The target was an SCP2 domain-containing protein from Chloroflexota.

Target sequence: MTTPADIFARTPQNFMADKAGDMTAAVAFDLSGENGGQWTVKIDNGTATVEEGIADGADATISMDGSDYVDMMTGKLNPMMAFMGGKVKVSGDLNTVMKFQTMFKTG

Starting nanobody, numbered sequentially: EVQLVESGGGLVQPGGSLTLSCAASGFSISGYVVAWYRQAPGKKRELVAGIDVYGITAYADSVKGRFTISRDNAKNSVYLQMNSLRAEDTAVYYCAAVPARNRSKEPSKFYWGQGTLVTVSS

A model of the two together, with the target as the first chain:
Amino acid sequence: MTTPADIFARTPQNFMADKAGDMTAAVAFDLSGENGGQWTVKIDNGTATVEEGIADGADATISMDGSDYVDMMTGKLNPMMAFMGGKVKVSGDLNTVMKFQTMFKTG
Amino acid sequence: EVQLVESGGGLVQPGGSLTLSCAASGFSISGYVVAWYRQAPGKKRELVAGIDVYGITAYADSVKGRFTISRDNAKNSVYLQMNSLRAEDTAVYYCAAVPARNRSKEPSKFYWGQGTLVTVSS
């Protein structure tokens, strides 16, 4: 069974640098439920890194259930439908979040 | 005054088509993520389709292949083309918009229209 931690461990490898260009951004994830936790994904100069915890300078923070996050990152749940349907709460820069989702492989 | 106004609803036979419009006034729709929802009598409101500021779309499984959401920022409007309509598509349809940028720590505010009724009946 895939967990949020499993996905974040693979996140740097799943990053599609050609989709990010010169973008520098940080998006924090505050995941609830079983196997939940806090992570911050940062992109800078074509490289993605992940750290535990919510970074203070993050452009946005995403709050959602950890199982929904796994569904989203494995292609079972469309990110826009999750957001507009209320499964995802976003504080901060929604534009950055919308772009962020396109830069990582799913599946 | 900020408003979204839906139009285009009506009575249609199964298999028919309708185009719904969501016209924004008092603000520019170009900076907003927009979605269509529907609520049948006695049912919860459900998300039907969404479109972001870049024009990327997403659909509920129940309407995929039959409905198309589009935006025309020059006309300050978003549309829902509904084809191959079925009795179960009968509902009040609402559009909602949320700003793509939010400098507040509070959750983004959704702006809702009044709704337009679609009835699919023989």

All structures and binding outcomes here were computed, not measured.

## Mutant 1: Ala35 and Pro107

Serine went in place of both Ala35 in CDR1, which rested against target Met84, and Pro107 in CDR3, which grazed target Val90. My reading of the prediction was that the pair weakened binding, so the starting design remained the baseline. No reliable binding pose emerged, and neither mutation could be blamed individually.

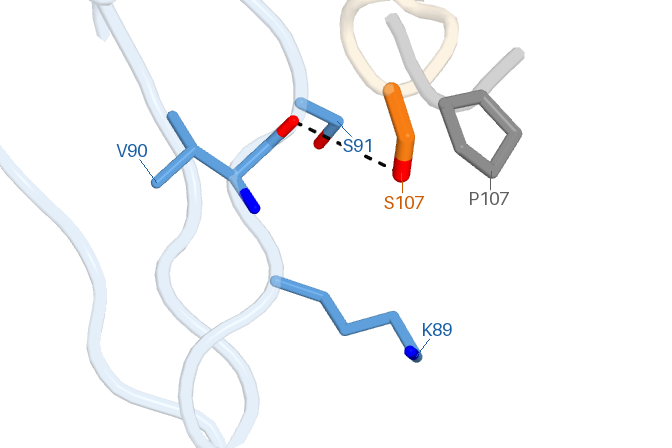
Serine (orange) in place of Pro107 (gray), with target Lys89, Val90 and Ser91 in blue. Dashes in these pictures mark polar contacts in a single prediction; a bond that most other predictions lack is treated as absent in the text.

## Mutant 2: Val33 and Gly50

This mutant had leucine in place of Val33 (CDR1) and threonine in place of Gly50 (CDR2). The valine had contacted target Met84 and Met98, while the glycine only brushed target Met80. Together they rendered the nanobody a better predicted binder, and both entered the baseline.

Leu33 kept the valine's contacts and added target Met80, and Thr50 lay against target Met80 and Met84. Fuller coverage of these greasy methionines probably outweighed a few contacts lost elsewhere, though the credit could not be divided.

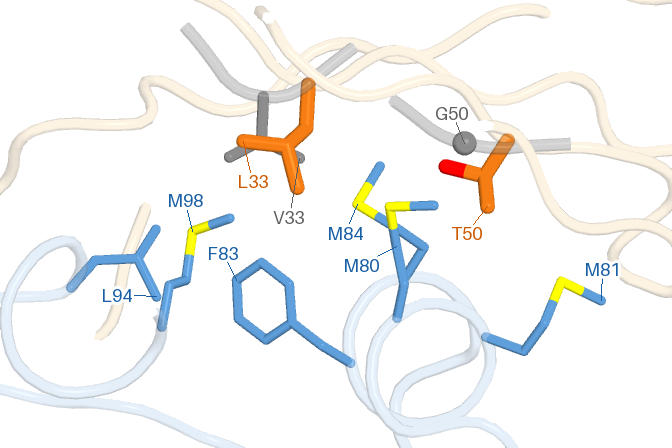
Leucine in place of Val33 and threonine in place of Gly50, near target Met80, Met84 and Met98.

## Mutant 3: Lys105

Leucine went in place of Lys105 in CDR3, which lightly touched target Ala58, Ser91 and Gly92. With it, the modelled nanobody bound far less readily, and the baseline stood. The complex was too uncertain to read, but a hydrophobic side chain may have suited this polar edge poorly.

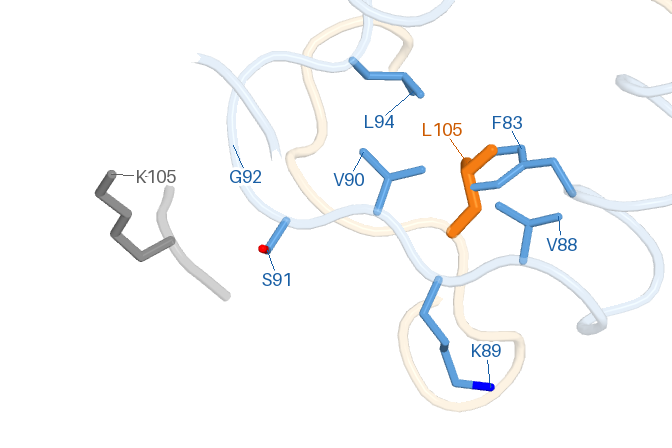
Leucine in place of Lys105, overlaid on the baseline pose near target Val90, Ser91 and Gly92.

## Mutant 4: Ala96

Next came leucine in place of Ala96, a CDR3 residue in marginal contact with target Met84. The prediction suggested that this weakened binding greatly, so alanine stayed. Without a dependable pose, I could only suspect that leucine crowded the base of the loop.

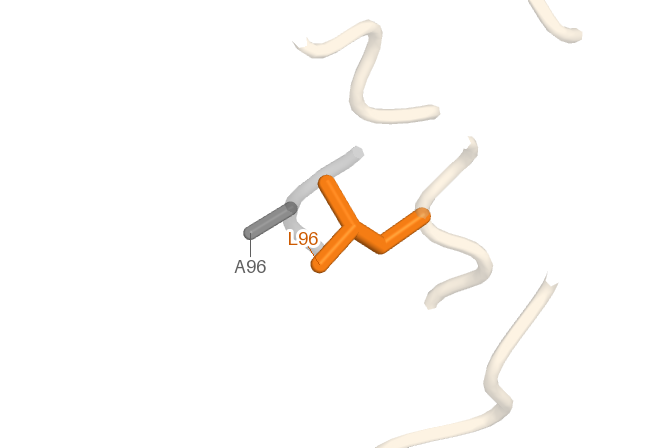
Leucine in place of Ala96, with no target residue near enough to draw.

## Mutant 5: Ile56 and Arg103

Valine in place of Ile56 (CDR2) came with serine in place of Arg103 (CDR3). The isoleucine had skimmed target Met80, and the arginine had no stable partner. The pair left predicted binding about the same and was not kept. Valine still skimmed Met80 and serine found no partner, suggesting that both positions were peripheral.

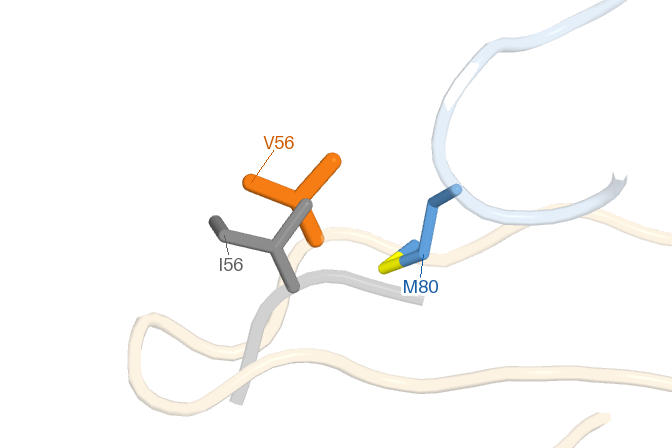
Valine in place of Ile56, beside target Met80.

## Mutant 6: Lys105

Here glutamine went in place of Lys105, still loosely touching target Ala58, Ser91 and Gly92. The nanobody was now expected to bind much less readily, and lysine stayed. No trustworthy pose was found. Since glutamine is polar but neutral, lysine's charge or reach may have mattered more than polarity alone.

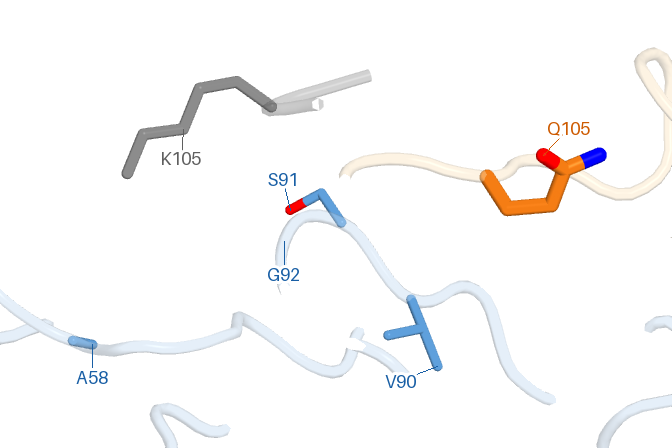
Glutamine in place of Lys105, overlaid on the baseline pose near target Ala58, Ser91 and Gly92.

## Mutant 7: Phe110

Valine went in place of Phe110, whose ring in CDR3 leaned on target Phe83 and Met84. Going by the model, this weakened binding, and it was dropped.

Valine made no lasting target contact, and binder Leu33 lost target Met84. Gains elsewhere, including backbone hydrogen bonds from binder Ala100, apparently could not replace the ring's hydrophobic surface.

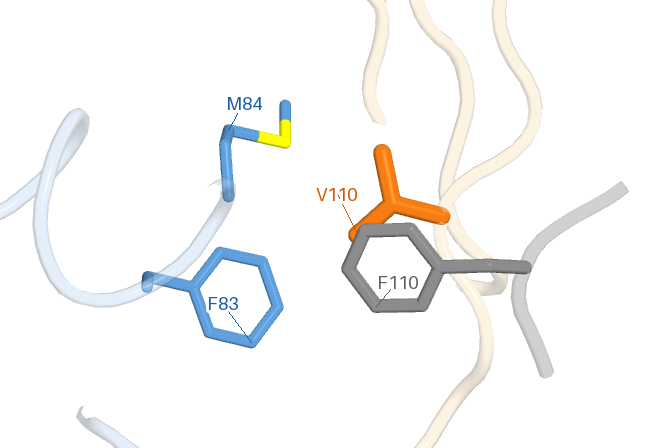
Valine in place of Phe110, with target Phe83 and Met84.

## Mutant 8: Thr50

This mutant carried lysine in place of Thr50, which sat against target Met80 and Met84. It rendered the nanobody far less potent in the prediction, so threonine stayed. There was no credible pose to inspect, but burying a long, charged side chain among methionines was probably costly.

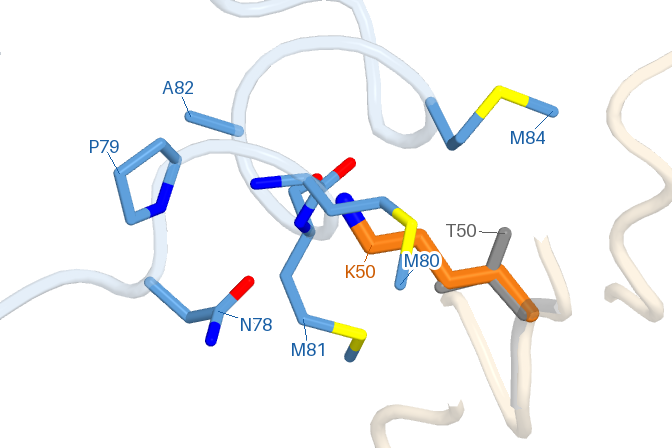
Lysine in place of Thr50, overlaid on the baseline pose near target Met80, Met81 and Met84.

## Mutant 9: Asp52

Phenylalanine went in place of Asp52, a CDR2 residue touching target Met80. With this mutation the modelled nanobody bound less readily, and aspartate was retained. Aromatic rings often pair well with methionine, and the uncertain pose left the result unexplained.

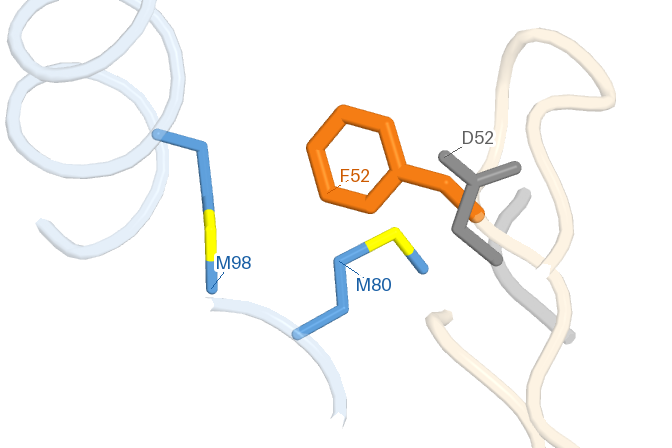
Phenylalanine in place of Asp52, with target Met80 and Met98.

## Mutant 10: Ser108

Next was tryptophan in place of Ser108 in CDR3, which brushed target Phe83, Val90 and Leu94. The prediction pointed to much weaker binding, leaving the baseline unchanged. The nanobody could not be placed reliably, perhaps because the bulky indole kept CDR3 from lying close to the target.

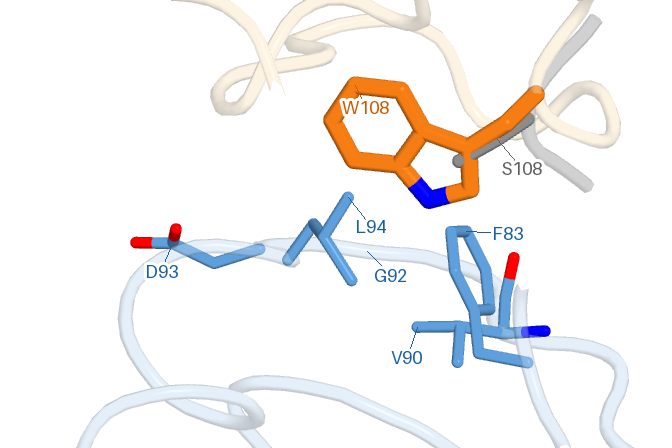
Tryptophan in place of Ser108, near target Phe83, Val90 and Leu94.

## Mutant 11: Pro107

Glutamate went in place of Pro107, which had only glancing contact with target Val90 and Ser91. This made the nanobody a more potent predicted binder, and it became the baseline.

Glu107 settled against Lys89 on the target's strand. Elsewhere, binder Leu33 gained target Phe83 and Leu94, and binder Tyr54 hydrogen-bonded to target Asn95. Opposite charges may have helped, although no salt bridge appeared, and removing proline may have let the loop fit better.

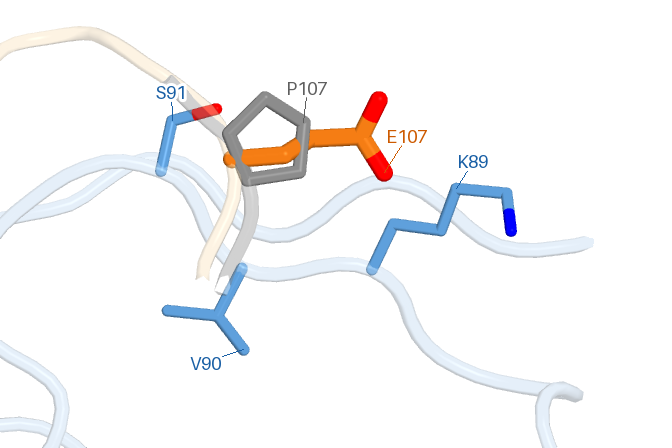
Glutamate in place of Pro107, with target Lys89, Val90 and Ser91.

## Mutant 12: Ala100

Valine went in place of Ala100 in CDR3, whose backbone hydrogen-bonded to the backbone of target Leu94 and Asn95. The nanobody was now predicted to bind more readily, and valine joined the baseline.

Val100 kept both bonds and reached target Met98, plausibly adding hydrophobic burial without disturbing the backbone pairing. Binder Asn102 also gained hydrogen bonds to target Gly92 and Asp93, while the bond from binder Tyr54 to target Asn95 disappeared.

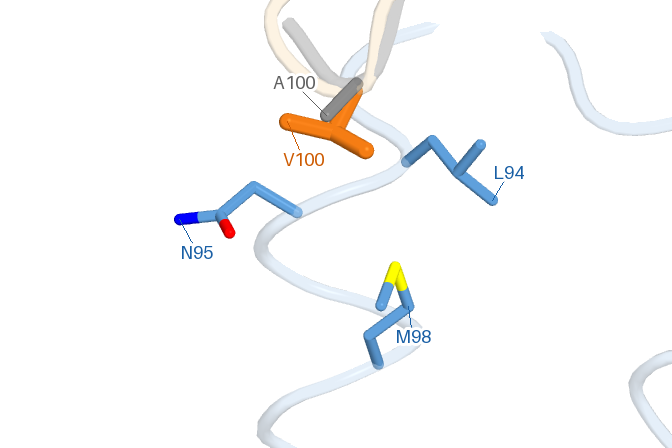
Valine in place of Ala100, with target Leu94, Asn95 and Met98.

## Mutant 13: Glu107

This mutant had tyrosine in place of Glu107, which rested on target Lys89. As I read the prediction, binding was essentially unchanged, so glutamate stayed. Tyrosine spread across target Lys89, Val90 and Ser91 to no clear benefit. That a neutral residue did as well suggested the negative charge was dispensable.

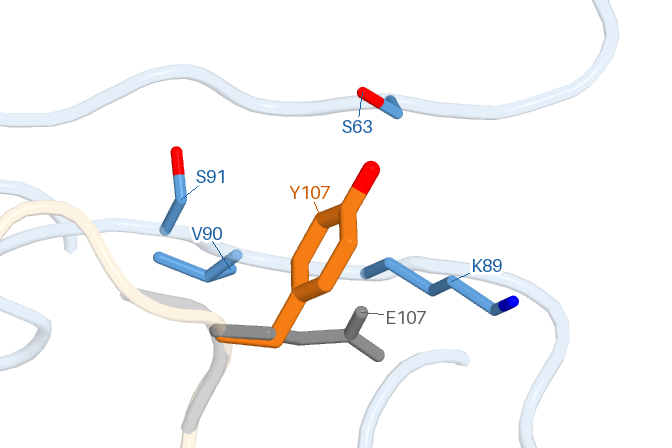
Tyrosine in place of Glu107, near target Lys89, Val90 and Ser91.

## Mutant 14: Thr50

Arginine went in place of Thr50, the neighbour of target Met80 and Met84. It rendered the modelled binder far less potent and was discarded. As with lysine, no convincing pose formed, which again suggested that the site could not accommodate such length, positive charge, or both.

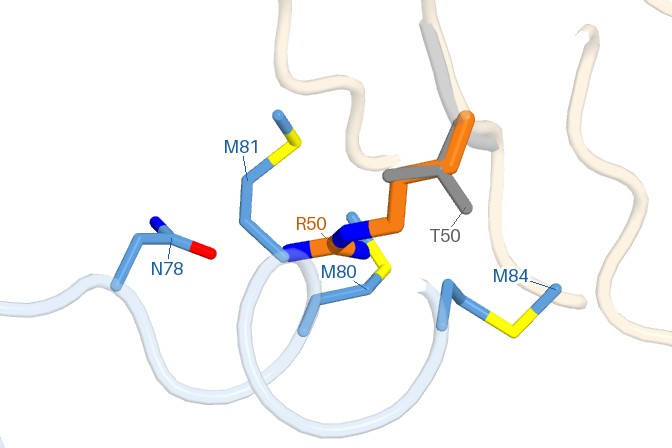
Arginine in place of Thr50, overlaid on the baseline pose near target Met80, Met81 and Met84.

## Mutant 15: Ile51 and Phe110

Leucine in place of Ile51 (CDR2) accompanied valine in place of Phe110. The isoleucine had grazed target Met80, and the ring had covered target Phe83 and Met84. With both mutations, the nanobody was computed to bind far less readily, and neither was kept.

Neither new residue held a target contact, and binder Ala35 and Tyr37 lost their packing against target Met84. Mutant 7 implicated the missing ring, but its baseline differed, so the steeper drop could not be pinned on Leu51.

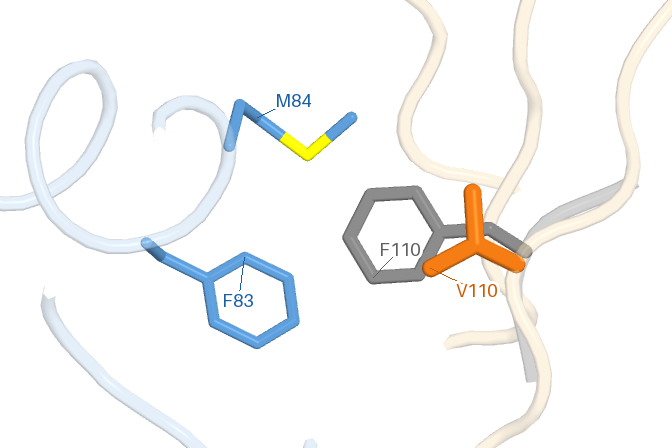
Valine in place of Phe110, shown with target Phe83 and Met84.

## Mutant 16: Lys105

Threonine went in place of Lys105, which in this baseline hydrogen-bonded to the backbone of target Ala58. The model indicated that this weakened binding, so lysine stayed.

Threonine lost that bond and merely brushed target Ser91 and Gly92. Binder Ser104 gained a hydrogen bond to that glycine, while binder Asn102 lost one. All three replacements here were consistent with a need for lysine's long, positively charged side chain.

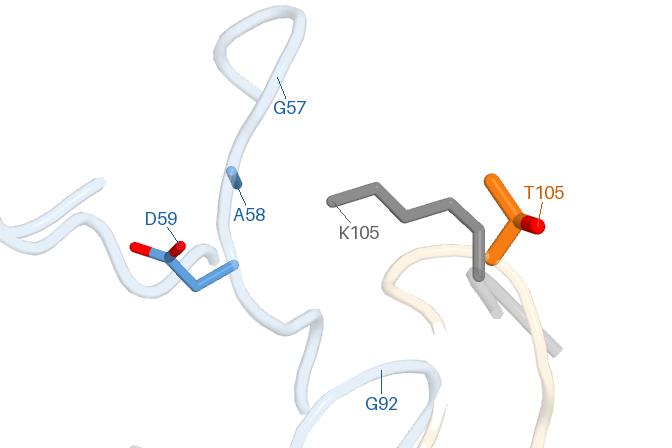
Threonine in place of Lys105, near target Ala58, Asp59 and Gly92.

## What the predictions favored

Mutant 12 was the best design, with far better predicted binding than the start. It carried Leu33, Thr50, Val100 and Glu107, and its interface was modelled with confidence.

Final sequence: EVQLVESGGGLVQPGGSLTLSCAASGFSISGYLVAWYRQAPGKKRELVATIDVYGITAYADSVKGRFTISRDNAKNSVYLQMNSLRAEDTAVYYCAAVPVRNRSKEESKFYWGQGTLVTVSS

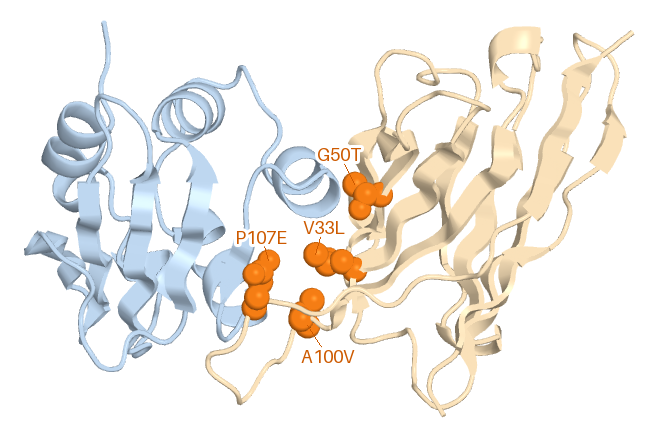
The final complex, with the target pale blue, the binder pale orange and the mutated side chains as orange spheres.

The predictions favored hydrophobic cover for the target's helical patch of Met80, Met81, Phe83, Met84, Leu94 and Met98. The binder supplied aliphatic Leu33, Leu47, Val98 and Val100, aromatic Tyr37 and Phe110, and compact Ala35 and Thr50.

Beside that patch, they favored a close-fitting, polar CDR3. Binder Ser108 and Glu106 paired with the backbone of target Val90 and Gly92, binder Arg101 formed a salt bridge with target Asp93, and binder Lys105 reached target Ala58. Position 107 accepted either glutamate or tyrosine against target Lys89.

In the binder, the changes to avoid were long, positive side chains at 50, bulky ones at 52, 96 or 108, shrinking Phe110 and replacing Lys105.